# Antibody variants against a bacterial DUF4258 domain-containing protein

Target sequence: MTKDEAKECLREFAQIGCFQQSVHCRERMKERQITTDDVLNVFLWGKVTEIEYKKEFDSWQCKVIGKDIDGEDLVFIAGIYEHCHTVRCITVY

Starting antibody, numbered sequentially along VH and along VL: VH: QVQLVQSGAEVKKPGASVKVSCKAFGYIFTHHLIHWVRQAPGQGLEWVGWILALSGSTNYAQKFQGRVTMTRDTSISTAYMELSRLRSDDTAVYYCARSFRRTAALAIWGQGTMVTVSS VL: DIQMTQSPSSVSASVGDRVTIACRASESVSIYVNWYQQRPGKAPQLLIYAASRLASGVPSRFSGSGSGTDFTLTINSLQPEDFATYYCQQDDTANPTFGGGTKLEIK

In silico complex, binder last:
């Protein structure tokens, strides 16, 4: 899976609102006051800067960089499973 | 059949506001972005902004910030664009357009709404 | 905001000709460029998305290429219905922007 293919997958799931959030991602979002709208915006318009195949999960893990309202980077780690059938927010920095 | 149907032409005076509607048919309204694009007579296409129908989140071109408001009513599958403090150079056809699901390419366009601003 | 510069602004051509229209982004937009056709008095129609993918129902004489900053639309063997205005657009960022357009006229 290329970075561009990953970006397309994230865009679809953001528009339909069907991505999953790990317990860790939800806790990190609460700590930083990051909203679901921030996740949607980063998945729609962020840049995939790194992508790695995770053999143990048969999935692709990608790093997605977008910005908050102050212009500071907002970084998500997302998992893409089953040929873009499932998308999961793993964590946020 | 998938289509976007816009409200009718408007004639306004400078300083007034206009609100254009865009009703969606034939697809799940909350699964797509709606963009607004305008075209002044004899000119090119100009992106005004988008709204995510699911959440109501918006983003506007810098030129329109402070003057444009985009909203939607999911119960009637309708998006709206309101432009305030109108000037003569706001005279244009205003289009709504829907993106694809996997890309932000504008696959479906409304018929356009002519807004004329004249004293 | 990313500026999209189209060239030429107009071109005259005959039926059967091959035409190439260029679009340059002020910074990299990867493959995220779309092309639209607008016939006089009509709404735009999507021709090409993601630089090179044909939209449904678009004739194979249309093709797109490019990545990064430089993109082209090519029309092979022009038909009478192809005389229209063509716009590029980037959708890599939250502020999608259009090129200035290229008017294709009959010679």

The structures and binding effects here, however plausible, are computed predictions rather than measurements.

## The light-chain loops and CDR-H3

Problem: VL Y32, in CDR-L1, hydrogen-bonds to target D4 and rests against K7. With VL Y32W, is predicted binding tightened or loosened?

Solution: Greatly tightened, by the look of the prediction, and this variant becomes the baseline for comparison. Tryptophan keeps the hydrogen bond and covers target D4, K7 and E8, so its broader ring probably fits this helical surface better.

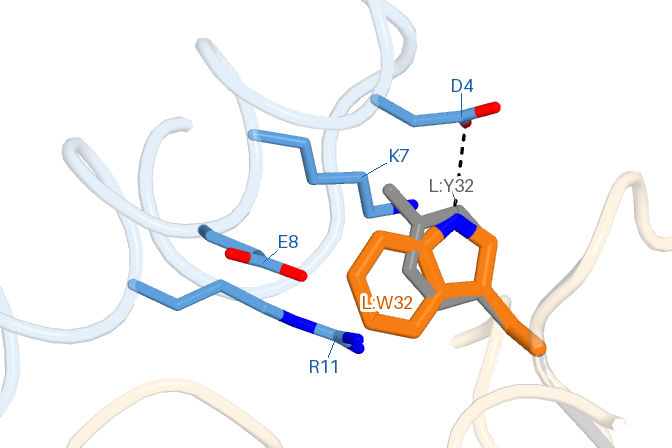
VL Y32W is shown with target D4, K7, E8 and R11, the old side chain gray, the new one orange and the target blue. Dashes in these pictures mark polar contacts in a single prediction; only those that persist from model to model count as bonds in the text.

Problem: VH R102, in CDR-H3, forms salt bridges with target E8 and E12. Does VH R102W make a better binder than the baseline?

Solution: No, it is predicted to be far poorer. Tryptophan touches both glutamates but cannot complement their negative charge, which likely explains the drop.

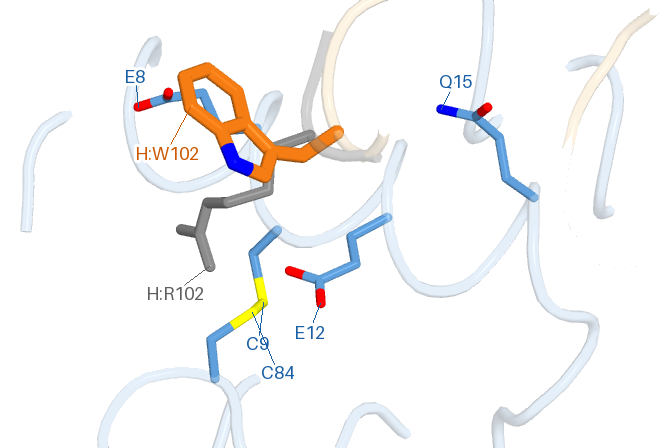
VH R102W is shown with target E8, E12 and Q15.

Problem: VL D92, in CDR-L3, holds target K7 through a salt bridge and a backbone hydrogen bond. Should we expect VL D92G to leave binding intact or change it?

Solution: Expect a large change for the worse. Glycine loses both links and only grazes target R11 and W45. The missing charge probably matters, and the loop may also become floppier.

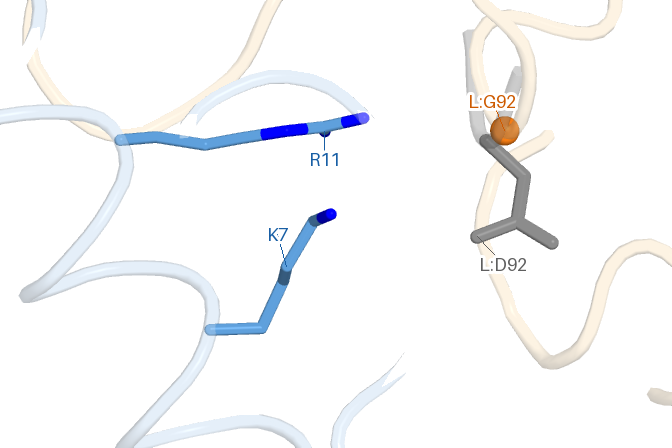
VL D92G is shown with target K7 and R11.

Problem: VL R53, in CDR-L2, forms a salt bridge with target E8. True or false: VL R53G weakens predicted binding.

Solution: False; computed binding barely shifts, and the baseline keeps arginine. Glycine makes no lasting contact, which suggests this particular bridge is dispensable.

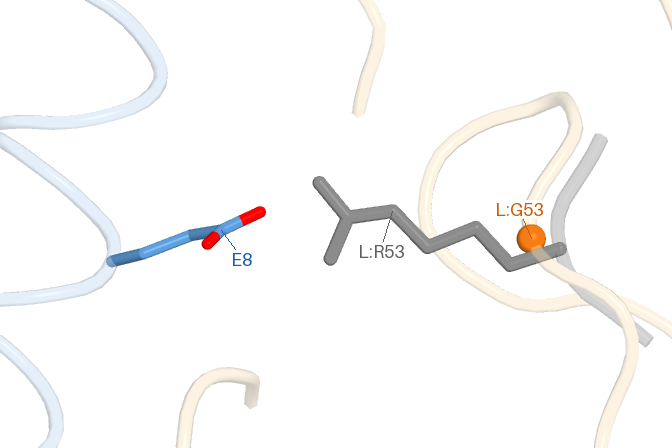
VL R53G is shown with target E8.

Problem: VH A104, in CDR-H3, touches target W45, while VL W32 covers target D4, K7 and E8. Is binding with VH A104M + VL W32Y increased, decreased or unchanged?

Solution: Decreased, in the prediction. Methionine reaches target R11, Q15 and L44 as well as W45, but tyrosine gives up packing against target D4 and E8. The smaller ring plausibly costs more than any gain from methionine.

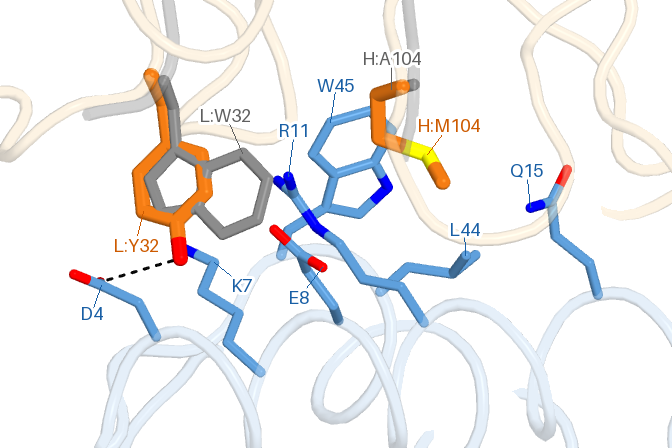
VH A104M + VL W32Y is shown with target D4, K7, E8, R11, Q15, L44 and W45.

## CDR-H2 and the surrounding loops

Problem: VH L52, in CDR-H2, lies against target Q15 and L40. Does VH L52Q tighten or loosen binding?

Solution: It loosens modelled binding. Glutamine trades that packing for a hydrogen bond to the backbone of target A14, apparently a poor exchange beside the nonpolar target L40.

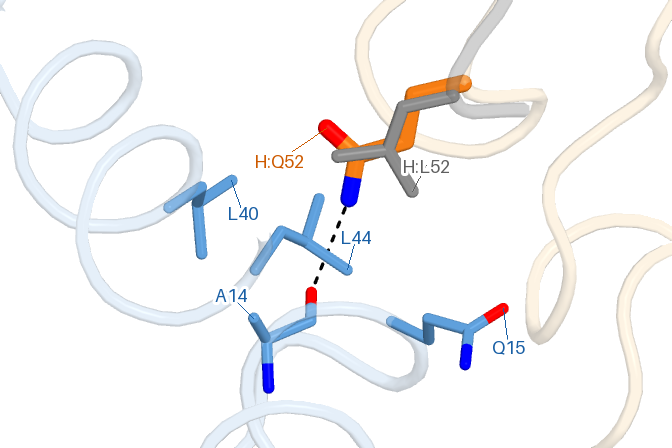
VH L52Q is shown with target A14, Q15, L40 and L44.

Problem: VH T103, in CDR-H3, brushes target R11 and Q15, and VL T93, in CDR-L3, brushes target W45. Is VH T103Y + VL T93F a better binder than the baseline?

Solution: No, its predicted binding is much poorer. Tyrosine meets target E8 and phenylalanine reaches target G46, K47 and K67. However, VH R101 loses its backbone hydrogen bond to target Q15, and VL A94 leaves target W45. One or both rings may push their neighbours out of place.

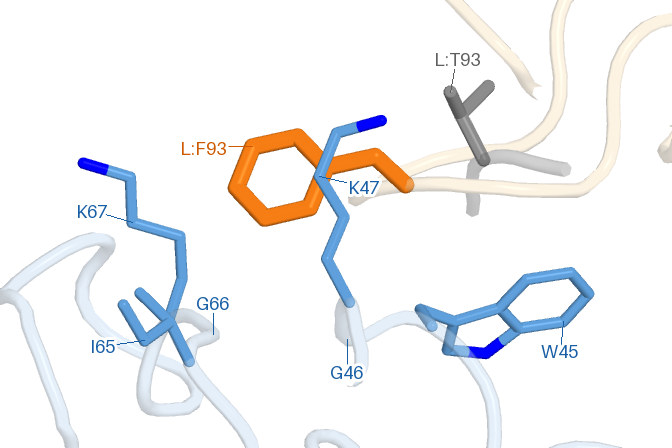
VL T93F is shown with target W45, G46, K47 and K67.

Problem: VH S57, in CDR-H2, has no persistent contact with the target. Should we expect VH S57L to leave binding intact or change it?

Solution: Expect a change for the better, and the mutation joins the baseline. Leucine settles against target D37 and N41, probably adding buried surface that the short serine cannot supply.

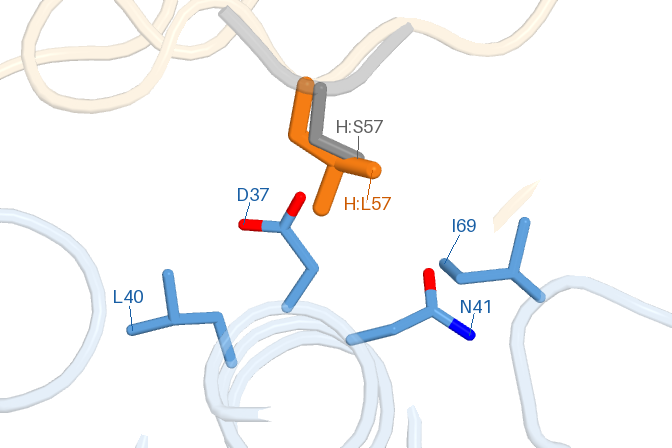
VH S57L is shown with target D37, L40, N41 and I69.

Problem: VH L33, in CDR-H1, touches target Q15, L44 and W45, with a backbone hydrogen bond to Q15. VL W32 spans target D4, K7 and E8. True or false: VH L33M + VL W32Y weakens binding.

Solution: True, predicted binding weakens. Methionine reproduces leucine's contacts, whereas tyrosine keeps only the hydrogen bond to target D4 and the packing against K7. That makes the VL mutation the likelier cause.

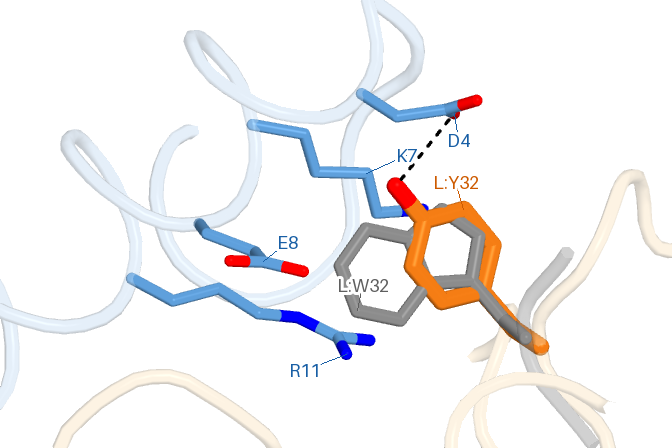
VL W32Y is shown with target D4, K7, E8 and R11.

Problem: VH R102 now forms a salt bridge with target E12 alone, and VL A94, in CDR-L3, touches target W45. How would you classify binding with VH R102Y + VL A94F: increased, decreased or unchanged?

Solution: Sharply decreased, as computed. Each ring keeps its predecessor's packing partner, but the salt bridge disappears, as do backbone hydrogen bonds from VH F100 and R101 to target Q15. This fits a need for arginine, although phenylalanine may share the blame.

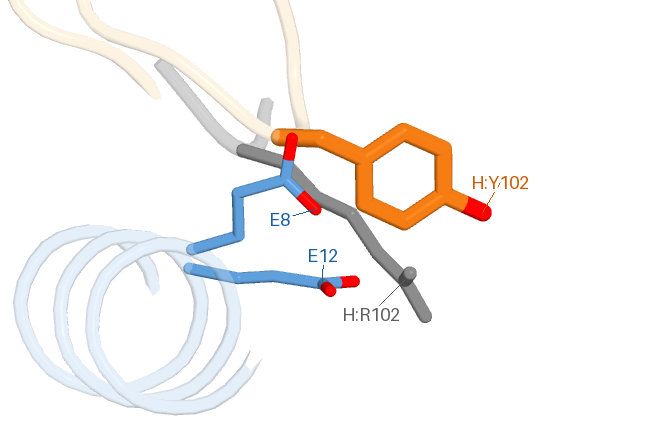
VH R102Y is shown with target E8 and E12.

Problem: VH L54, in CDR-H2, skims target Q15, I16 and G17, while VL P96, in CDR-L3, rests on target W45. With VH L54I + VL P96L, is binding tightened or loosened?

Solution: Tightened, according to the prediction, and both mutations enter the baseline. Isoleucine still only skims the target, and leucine stays on target W45. Nearby, VH L52 reaches target L44 and VH S55 hydrogen-bonds to target D37, though VL W32 loses its hydrogen bond to target D4. The loops may sit more snugly, but neither mutation can be credited alone.

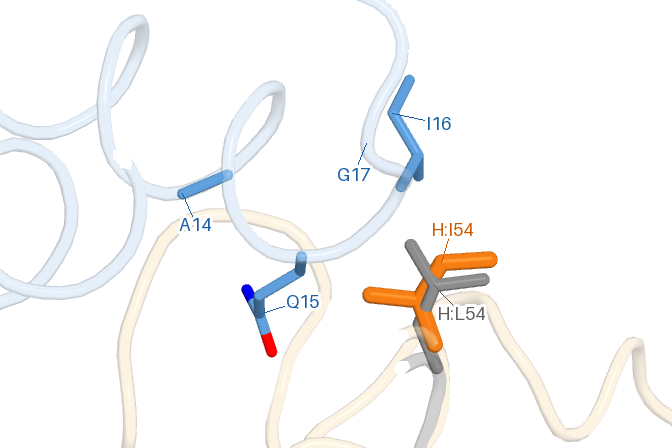
VH L54I is shown with target A14, Q15, I16 and G17.

## Around target W45, Q15 and K7

Problem: VL T93 makes only glancing contact with target W45. Does VL T93W bind better than the baseline?

Solution: No, it is predicted to bind less well. The large ring gains no real packing, and VH S55 loses its hydrogen bond to target D37. The local contacts do not clearly explain the decline.

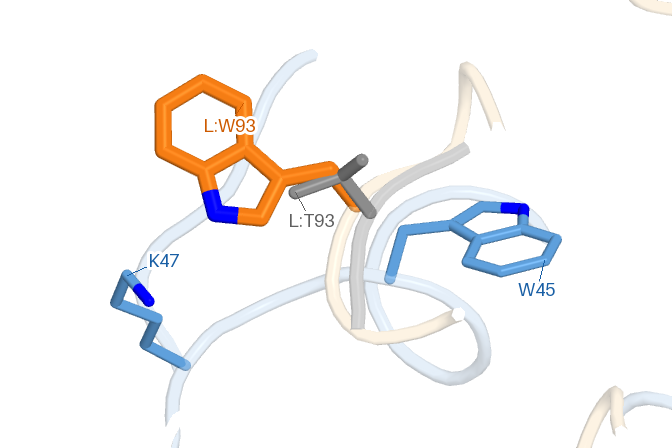
VL T93W is shown with target W45 and K47.

Problem: VH L33 lies against target L44 and W45, and its backbone hydrogen-bonds to Q15. Should we expect VH L33I to leave binding intact or change it?

Solution: Expect it to stay intact; the baseline keeps leucine. Isoleucine preserves those contacts and adds packing against target Q15, so the two similar hydrophobic side chains seem interchangeable here.

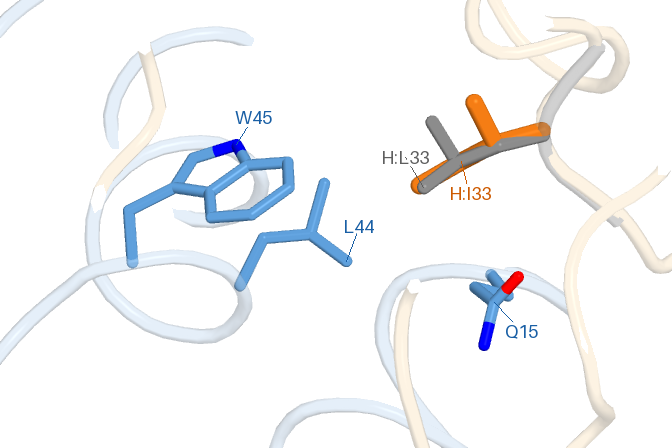
VH L33I is shown with target Q15, L44 and W45.

Problem: VL W32 covers target D4, K7 and E8, now without a hydrogen bond. True or false: VL W32Y alone weakens binding.

Solution: True, modelled binding is weaker. Tyrosine restores the hydrogen bond to target D4 and touches D4 and K7, but no longer covers E8. Broad contact appears to matter more here than that bond.

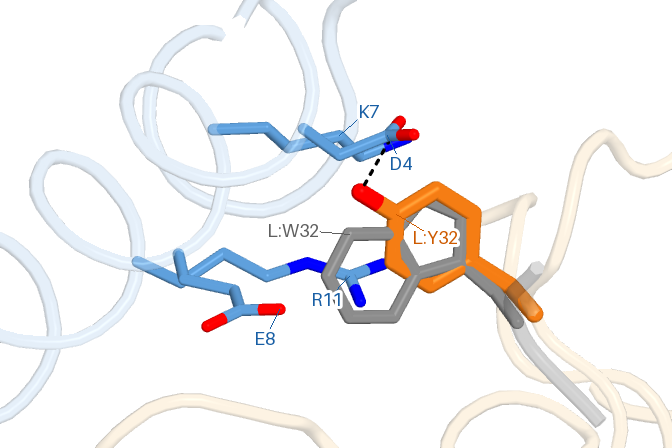
VL W32Y is shown with target D4, K7, E8 and R11.

Problem: VL W32 spans target D4, K7 and E8, and VL D91, in CDR-L3, holds target R11 by a salt bridge and a backbone hydrogen bond. Is binding with VL W32N + VL D91E increased, decreased or unchanged?

Solution: Greatly decreased, in the prediction. Glutamate keeps both links, while asparagine merely grazes target K7 and R11. Losing the ring is the likelier cause, though a cost from the longer acid cannot be excluded.

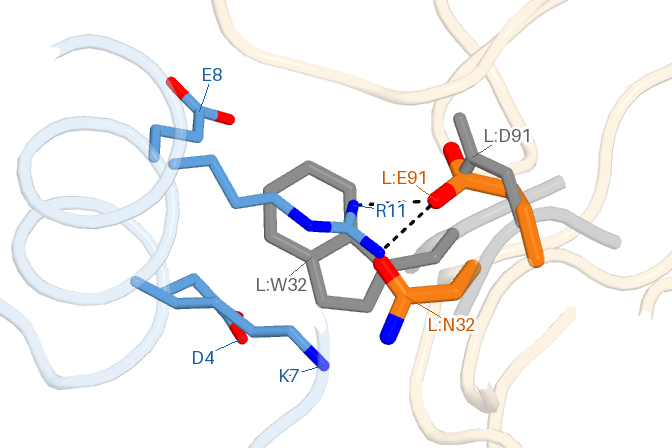
VL W32N + VL D91E is shown with target D4, K7, E8 and R11.

Problem: VH W50, in CDR-H2, presses against target W45, and VH S99, in CDR-H3, hydrogen-bonds to target Q15. Does VH W50M + VH S99L tighten or loosen binding?

Solution: It loosens predicted binding greatly. Both new side chains hardly reach the target, and VH F100 loses its backbone hydrogen bond to target Q15. Lost aromatic packing, lost hydrogen bonds or both could be responsible.

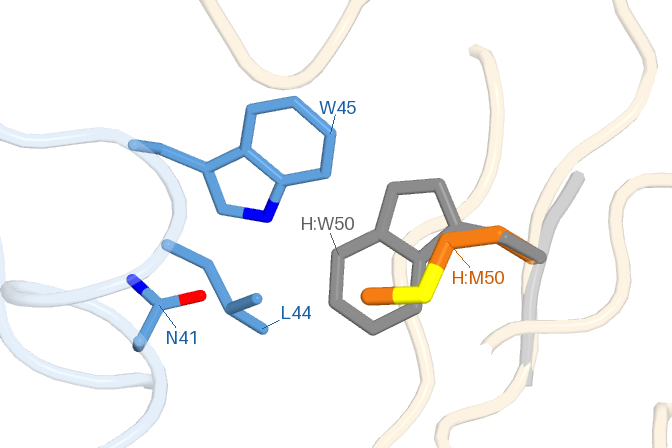
VH W50M is shown with target N41, L44 and W45.

## The whole interface

The best design carries VH L54I + VH S57L + VL Y32W + VL P96L and is predicted to bind far better than the start.

Its sequence: VH: QVQLVQSGAEVKKPGASVKVSCKAFGYIFTHHLIHWVRQAPGQGLEWVGWILAISGLTNYAQKFQGRVTMTRDTSISTAYMELSRLRSDDTAVYYCARSFRRTAALAIWGQGTMVTVSS VL: DIQMTQSPSSVSASVGDRVTIACRASESVSIWVNWYQQRPGKAPQLLIYAASRLASGVPSRFSGSGSGTDFTLTINSLQPEDFATYYCQQDDTANLTFGGGTKLEIK

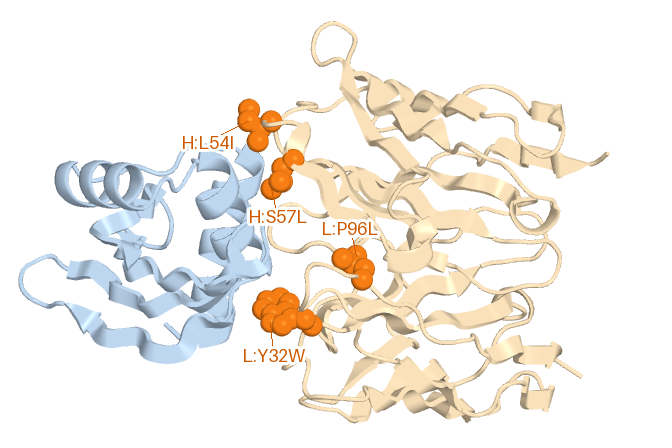
The final complex is shown with the target pale blue, the antibody pale orange and the mutated side chains as orange spheres.

Along the target's charged helical face, the predictions favor tryptophan at VL 32 over target D4, K7 and E8, flanked by complementary charges: arginine at VH 102 for target E8 and E12, and aspartate at VL 92 for target K7. An acid at VL 91 pairs with target R11, though its value is not tested alone.

Around target L40, L44 and W45, they favor nonpolar side chains: leucine at VH 52 and 57, leucine or isoleucine at VH 33, and probably tryptophan at VH 50. VL L96 is supported only together with VH I54. Target Q15 appears to want its hydrogen bonds from VH S99 and the CDR-H3 backbone preserved.

The predictions argue against shrinking VL W32, making VH 52 polar, removing the charge of VH R102 or VL D92, and placing bulky rings at VL 93. Extra contacts do not appear to pay when they come at the expense of these central ones.